Designing a minibinder against a bacterial HEPN domain-containing protein

Here is our target, a bacterial HEPN domain-containing protein: MPRIVSPSAAESFLFAAQGLFDGAEALEAPSSRQPLACAFLSAQALECTLKAFLSHSGMDQRQLKSIGHNLEKLWTQAASAGLVVSEHPPHWCSMLNSAHDKPYYYRYPMGLNGMVFPPLGSVISGLKNVLIQVNTVVRGEA

And here is the starting design, a minibinder of 80 residues: VVIAAGEDDDFELEVRELADGETAMVIIRDRETGTTFVFPVPREDIDFPELKIPPADPEQAARAKEALRKFADKIREALQ

This is the structural model for those sequences.
Amino acid sequence: MPRIVSPSAAESFLFAAQGLFDGAEALEAPSSRQPLACAFLSAQALECTLKAFLSHSGMDQRQLKSIGHNLEKLWTQAASAGLVVSEHPPHWCSMLNSAHDKPYYYRYPMGLNGMVFPPLGSVISGLKNVLIQVNTVVRGEA
Amino acid sequence: VVIAAGEDDDFELEVRELADGETAMVIIRDRETGTTFVFPVPREDIDFPELKIPPADPEQAARAKEALRKFADKIREALQ
Repeated sequence: MPRIVSPSAAESFLFAAQGLFDGAEALEAPSSRQPLACAFLSAQALECTLKAFLSHSGMDQRQLKSIGHNLEKLWTQAASAGLVVSEHPPHWCSMLNSAHDKPYYYRYPMGLNGMVFPPLGSVISGLKNVLIQVNTVVRGEA
Repeated sequence: VVIAAGEDDDFELEVRELADGETAMVIIRDRETGTTFVFPVPREDIDFPELKIPPADPEQAARAKEALRKFADKIREALQ
């Protein structure tokens, strides 16, 4: 019988990230034409992915909470902590962050005439690459 | 439901009617960059003289205005 162990915070974030990414990837297809839902799930998946890495690297829940939903800060701190990604957030990350972080336009779009989404193919490809790297690090497959 | 579609060299247009019958979703994809603009538009009015589209820089805002101008007649015709 396999031993059941409570997941670490990093493993919990990674579990959430994988499920959110799978949803975002399914919604990226041209036949779906759901750019808001794809972007929303992608932003959530990226947040969880980067928090998984930072938690694995020693950041506690209080520190993660203080960063909140700031995808650009999560990205730069993950890169600084050794994640093999660009030092600066790519354009698609910055675009997601502008609506994902304060004032949270993906959930509270009041006062807007519309929204602009990054190229979703680039989002999915970039996010998949980050997720694969973090999964390798967190699960000890390096 | 899709109530109009179109394209030119620069953009792809799709107009969907939402379930309330009072709002259309105007979806425009920039063919060069892959960037997507989405505008929920009341059926009676598509004039956006001041665009508030986060996250957008001035270049993206100008592209959005260009796309709306190019397809304005098709959008209005679809919305009646």

The site centres on a target strand running from G114 to F117, flanked by loop residues G111 to N113, P118 and P119. Around it lie R33, P35, M95, S98, A99, Y105 and L120. The binder meets this surface mainly with its fourth and fifth strands.

Every structure and every change in binding we discuss is a computer prediction, with nothing measured in the lab. Each trial mutates the working design, meaning the best so far, and is compared with it.

We begin with E14G. E14, on the binder's second strand, lies against the target's R33 and forms a salt bridge with it. The predicted outcome is no real change in binding. Glycine loses that contact, while the binder's K52 picks up the target's G111. The salt bridge seems dispensable, as ion pairs exposed to water often are. We keep the starting design.

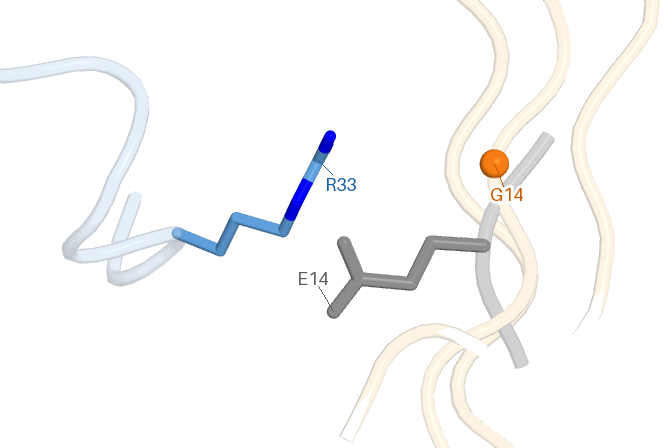
E14G beside the target's R33, with the old side chain in gray, the new one in orange and target residues in blue. These views use one predicted model apiece and draw its polar contacts as dashes; the description keeps to bonds found in a majority of the models.

Trial 2 is E14L+R16H. Besides E14's salt bridge, this concerns R16, which hydrogen-bonds to the backbone of the target's S32 and R33 but puts its positive charge close to R33's. Were the binder to take on both, we would expect no change in binding. L14 still leans on R33, H16 has no lasting contact, and the binder's I27 reaches the target's P35. Lost bonds and relieved repulsion may cancel. Neither mutation stays.

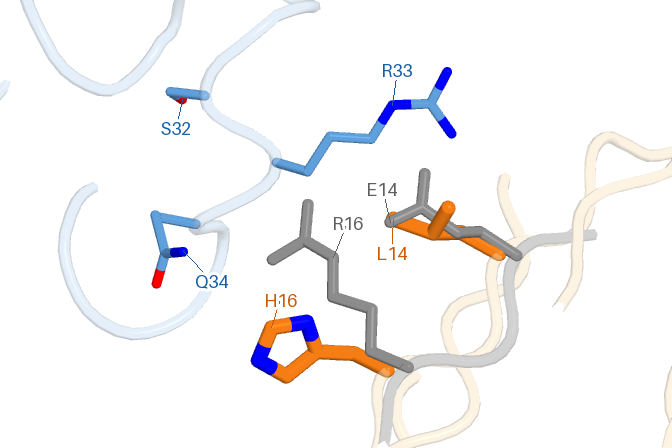
E14L+R16H near the target's S32, R33 and Q34.

Trial 3 is F37W, on the binder's fourth strand, where phenylalanine rests against the target's V116. The variant's predicted affinity stays level with the working design. Tryptophan touches the same valine and finds no new partner, so the extra ring area apparently adds little. F37 remains.

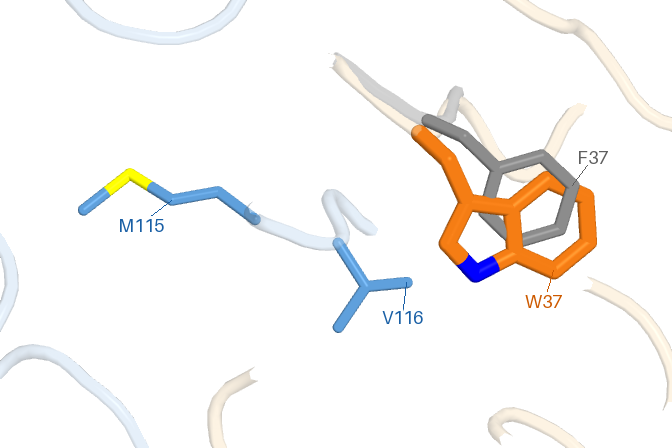
F37W with the target's M115 and V116.

Trial 4 is F48Y+Q60R. F48 sits in a binder loop without a regular target partner, and Q60, on the first helix, grazes the target's H91, M95 and V116. This binder is predicted to be on par with the working design. Y48 stays out of contact, while R60 hydrogen-bonds to H91 and lies against it and M95. New contacts, then, need not bring a gain, and we move on without them.

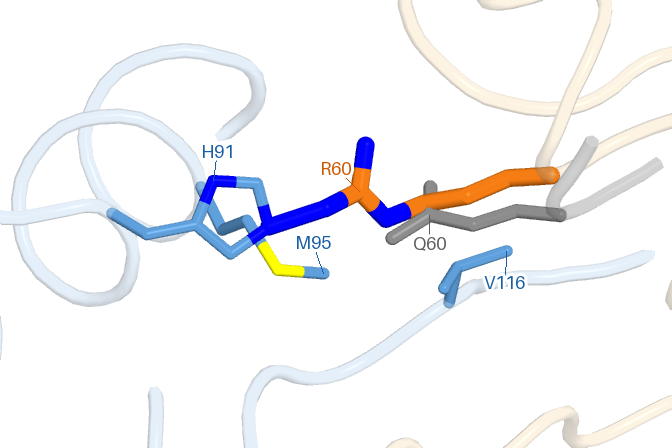
Q60R with the target's H91, M95 and V116.

Trial 5 is V38F. This fourth-strand valine sits against the target's P35 and F117, and its backbone hydrogen-bonds to that of M115. Following V38F, the target is predicted to be bound about as well as before. Phenylalanine preserves all of that. Elsewhere, the binder's K52 gains a backbone bond to G114 and its P55 leaves S98. There appears to be room for a ring, but no reward, so valine stays.

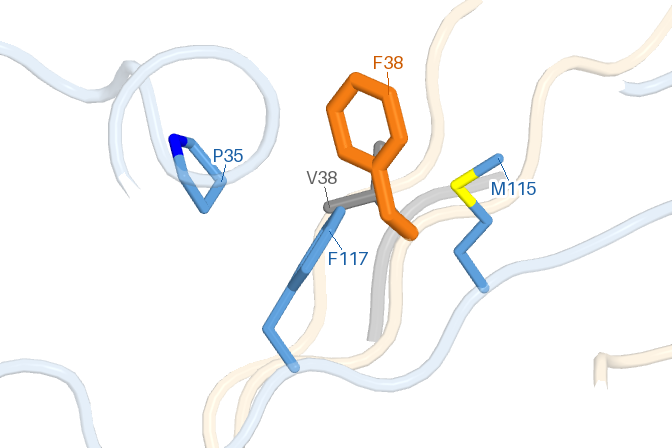
V38F among the target's P35, M115 and F117.

Trial 6, F48E, puts a negative charge at the binder loop position where phenylalanine has no consistent contact. By prediction, the variant should bind as well as the working design. Glutamate finds no partner either, which suggests that position 48 lies outside the interface. We keep F48.

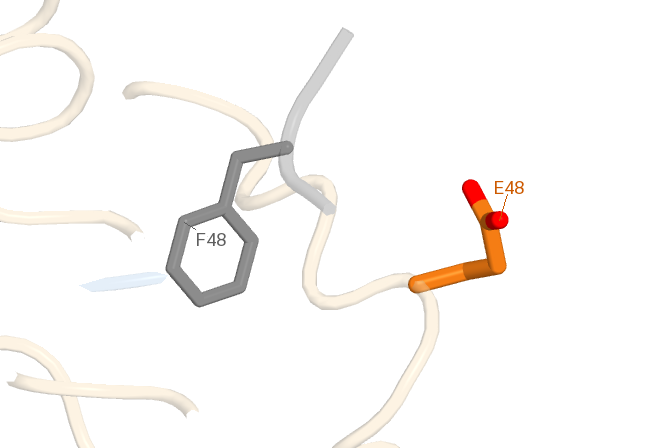
F48E, with the old binder laid onto the new pose and no target residue near enough to draw.

Trial 7 is V38P+P55R. V38 has its contacts with the target's P35, F117 and M115, and P55, in the loop after the binder's fifth strand, touches the target's S98. The predicted outcome is a large loss of binding. The binder cannot be placed reliably, so we have no new contacts to read. Proline lacks the backbone NH used in strand pairing, which makes V38P a suspect, but this pair cannot separate it from P55R. Both are dropped.

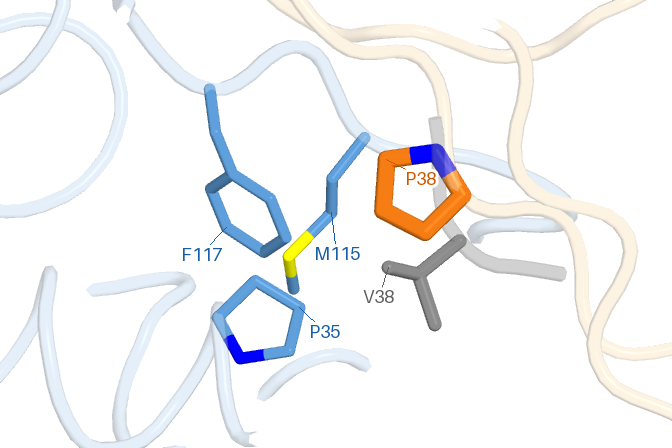
V38P with the target's P35, M115 and F117.

Trial 8 is F39V, where the fourth-strand phenylalanine lies over the target's G114. Were the binder to take it on, the modelled result would be no change in binding. Valine only brushes N113 and G114, so the ring seems to contribute little. We are still on the starting design.

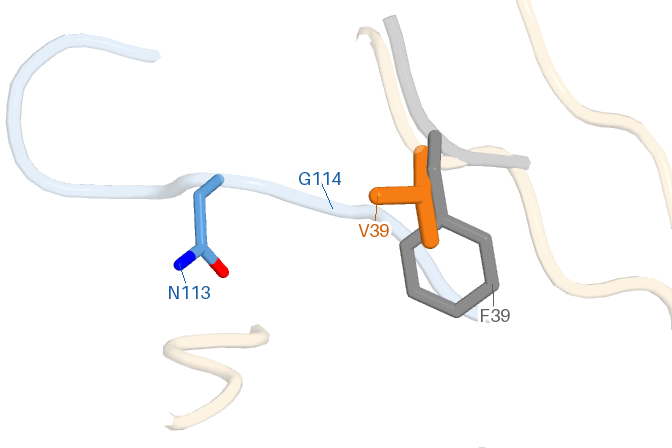
F39V near the target's N113 and G114.

Trial 9 is P40L+K52N. P40, on the fourth strand, skims the target's N113 and G114, while K52, on the fifth, hydrogen-bonds to N113 through its backbone. The variant's predicted affinity rises above the working design. L40 makes a backbone bond with N113, plausibly because it has the NH that proline lacks. N52 keeps the old bonds, adds one to G111's backbone and nestles against L112, although the binder's P55 loses S98. Either mutation could be responsible, and both enter the working design.

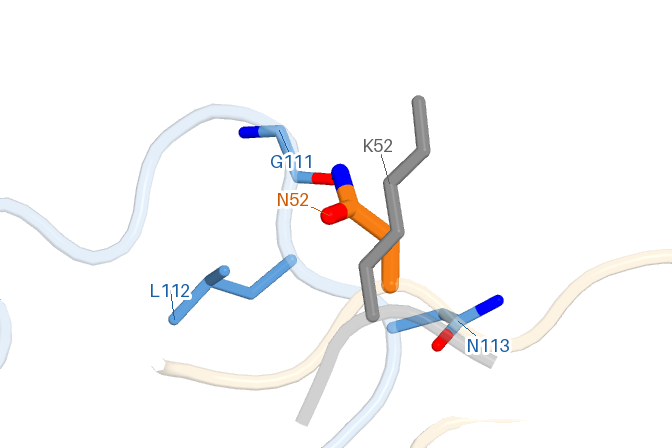
K52N with the target's G111, L112 and N113.

Trial 10 is T36I. This fourth-strand threonine touches the target's F117 and pairs with its backbone. The new binder is predicted to be tighter than the working design. Isoleucine retains the pairing and contacts P35, F117 and L120, while the binder's P55 slips off Y105. Both side chains are beta-branched and suit a strand, but trading a hydroxyl for more hydrocarbon probably fits this nonpolar patch better. We carry T36I forward.

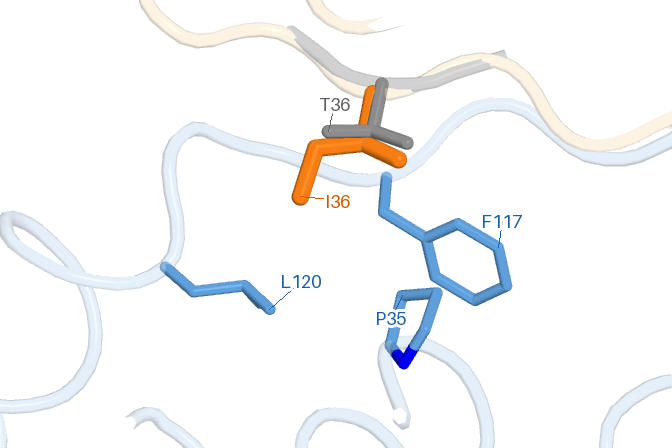
T36I among the target's P35, F117 and L120.

Trial 11 is T33Y, in a binder loop where threonine only just reaches the target's P119. Following T33Y, the target is predicted to be bound less well. Tyrosine also merely grazes P119, and the binder's P55 regains S98. These contacts do not explain the loss. Threonine stays.

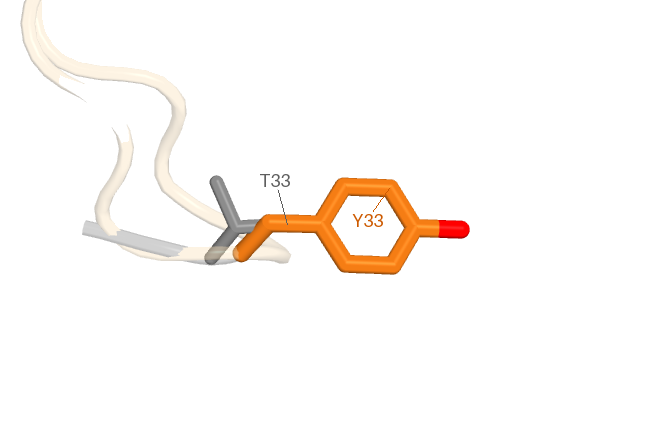
T33Y, with no target residue near enough to draw.

Trial 12 is E50I. This binder loop residue hydrogen-bonds to the target's N113 through its backbone. We expect the variant to bind as well as the working design. Isoleucine makes the same bond, so the side chain probably matters little. E50 is retained.

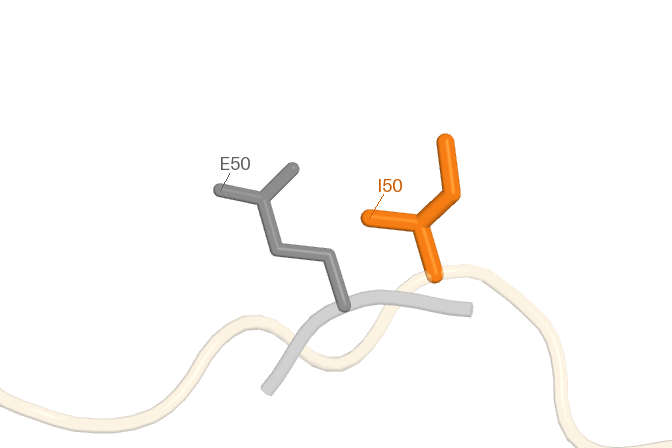
E50I, shown without target residues because none is close enough.

Trial 13 is P54K, on the binder's fifth strand, where proline rests against the target's Y105 and L112. The predicted outcome is a large gain in binding. Lysine keeps both contacts and forms backbone hydrogen bonds with G114 and V116. The binder's N52 also bonds to G114's backbone, and its I27 and V38 settle against P35. The likely reason is that removing proline frees an NH and lets the strands pair more fully. No salt bridge appears, so the charge may be incidental. P54K joins the working design.

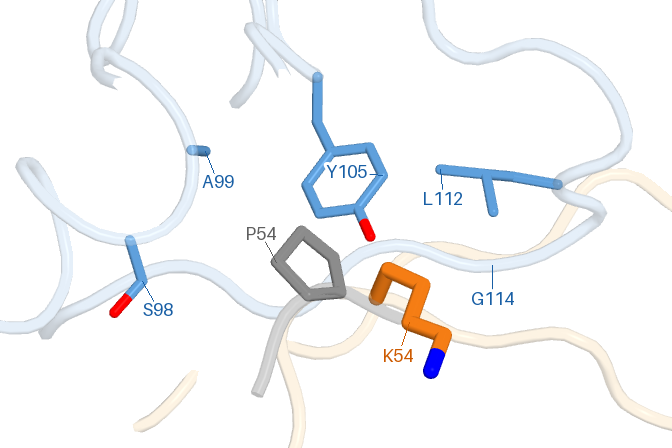
P54K with the target's S98, A99, Y105, L112 and G114.

Trial 14 is V38P alone, at the binder's valine that touches the target's P35 and F117 and pairs with M115. Were the binder to take it on, the predicted result would be a severe loss of binding. Again no trustworthy complex emerges, and this time the proline is enough. Since phenylalanine was tolerated here, the likely trouble is broken backbone pairing. We keep V38.

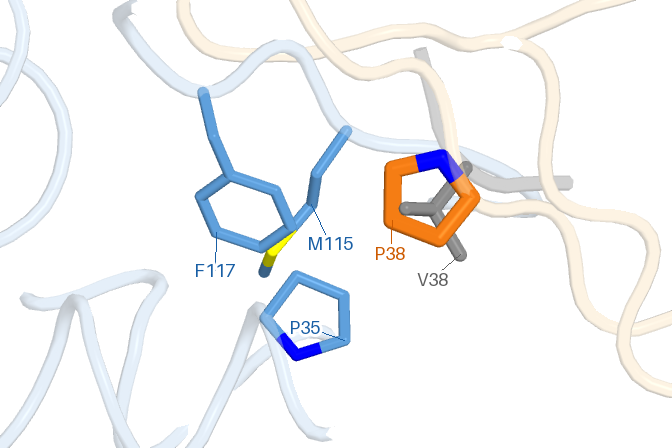
V38P beside the target's P35, M115 and F117.

Trial 15 is F37Y, returning to the binder's ring that lies on the target's V116. The variant's computed affinity stays level with the working design. Tyrosine holds that contact, and its hydroxyl finds no target partner. The aromatic residues look interchangeable here, and phenylalanine remains.

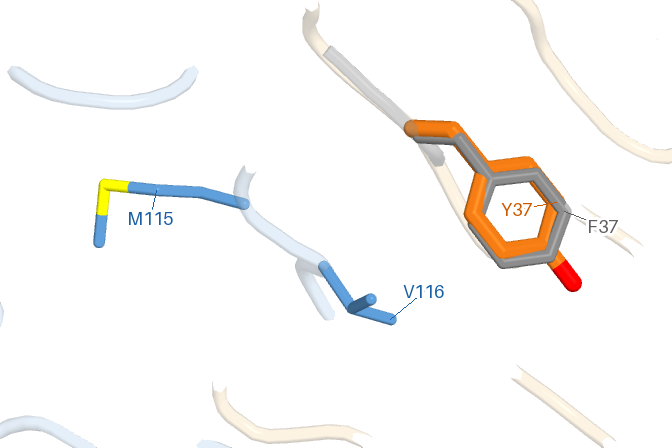
F37Y with the target's M115 and V116.

Trial 16 is T35I+F39V, both on the binder's fourth strand. T35 lightly touches the target's M95, V116, F117 and P119, and F39 now only skims N113 and G114. This binder is predicted to be tighter than the working design. I35 sits firmly against M95 and P119, while V39 remains marginal. F39V alone made no difference in an earlier design, so the added nonpolar contact at 35 is the likelier cause, though it was not tested alone. Both go forward.

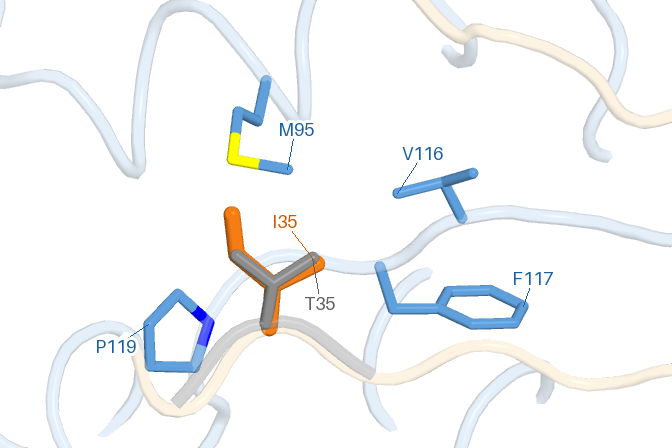
T35I with the target's M95, V116, F117 and P119.

Trial 17 is P55T. In the working design, this loop proline lies against the target's S98, A99 and Y105. Following P55T, the target is predicted to be bound far worse. Threonine leaves those residues and just grazes V116, and the binder's K54 loses its backbone bonds to G114 and V116. The rigid ring probably both fills this spot and holds the preceding strand in place. P55 stays.

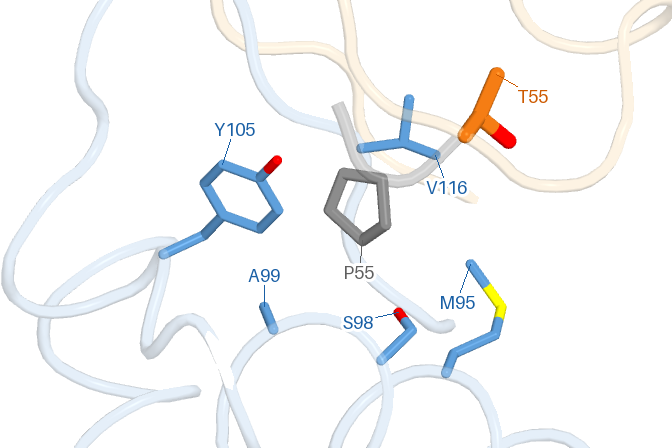
P55T with the target's M95, S98, A99, Y105 and V116.

Trial 18 is E50P+P55T, combining that change at the binder's contact with S98, A99 and Y105 with one at E50, whose backbone bonds to the target's N113. The variant is expected to bind far less tightly than the working design. P50 preserves the N113 bond, but T55 again loses proline's contacts and K54 its pairing. P55T alone could account for this, and we see no rescue by E50P. Neither is kept.

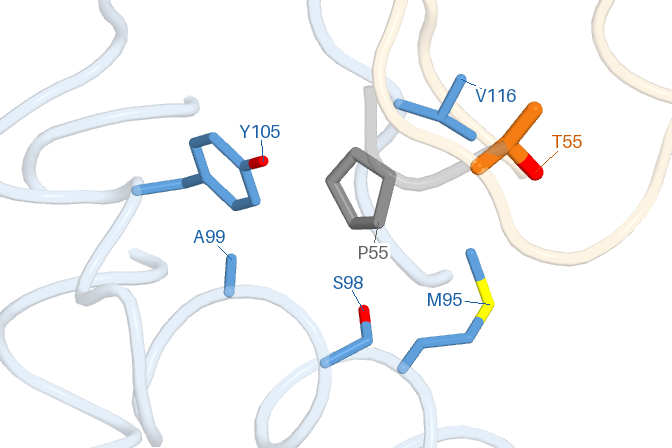
P55T in the double mutant, with the target's M95, S98, A99, Y105 and V116.

Trial 19 is I35Y+Q60I. The binder's I35 rests on the target's M95 and P119, and its Q60 brushes M95 and V116. The predicted outcome is a loss of binding. Y35 hydrogen-bonds to H91 and spreads across M95, V116, P118 and P119, while I60 meets V116 and the binder's P55 adds M95 and V116. Yet the binder's V38 loses P35, its I53 loses M115, and its N52 loses the backbone bond to G114. Perhaps the new side chains nudge the binder out of its seat, though we cannot say which is responsible. Both are discarded.

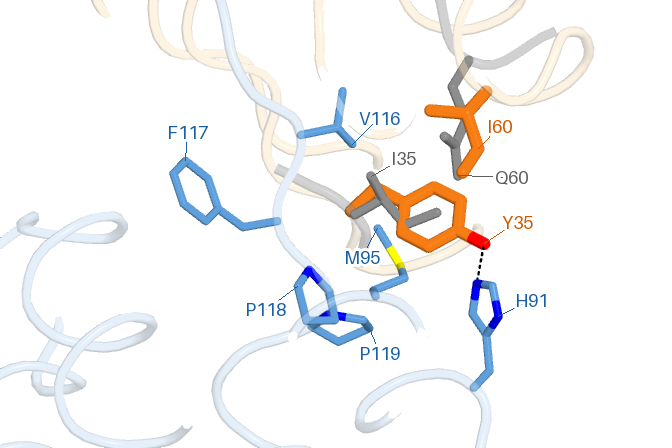
I35Y+Q60I with the target's H91, M95, V116, F117, P118 and P119.

The best design overall is therefore the one from trial 16, carrying T35I+T36I+F39V+P40L+K52N+P54K. It is predicted to bind far better than the starting design, with a confidently modelled interface.

Its sequence is: VVIAAGEDDDFELEVRELADGETAMVIIRDRETGIIFVVLVPREDIDFPELNIKPADPEQAARAKEALRKFADKIREALQ

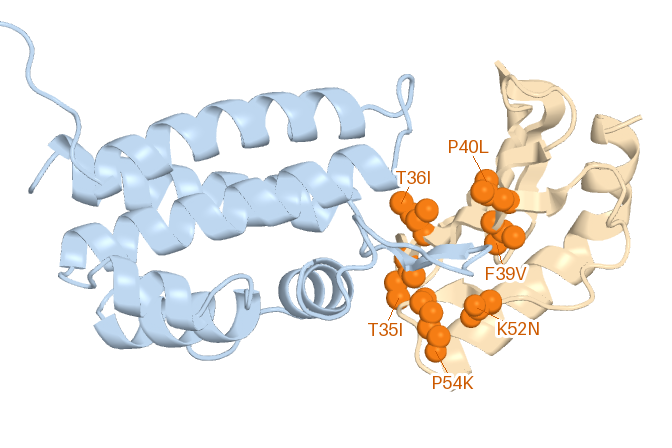
The whole final complex, with the target in pale blue, the binder in pale orange and side chains that differ from the start as orange spheres.

So what does this target want? Above all, the predictions favor backbone pairing along its stretch from N113 to F117. Binder positions 36, 38 and 40 pair with F117, M115 and N113, while 52 and 54 pair with N113, G114 and V116. These positions seem to need a backbone free to hydrogen-bond, so proline is best avoided there, most clearly at 38 and 54.

Around that pairing, the predictions favor nonpolar side chains: isoleucine at 36 against the target's P35, F117 and L120, probably isoleucine at 35 against M95 and P119, and valine or phenylalanine at 38. Any of the aromatics tried serves at 37, over V116, and the untested I53 lies along G114 to V116. Asparagine at 52 suits the target's G111 loop, though its credit is shared with L40. At 55 the predictions favor keeping proline, against S98, A99 and Y105.

Binder positions 14, 39 and 48 look permissive, and 50 accepts isoleucine. The predictions disfavor tyrosine at 33, threonine at 55 and I35Y+Q60I, a pair that warns against adding contacts at the rim while losing them along the paired strands.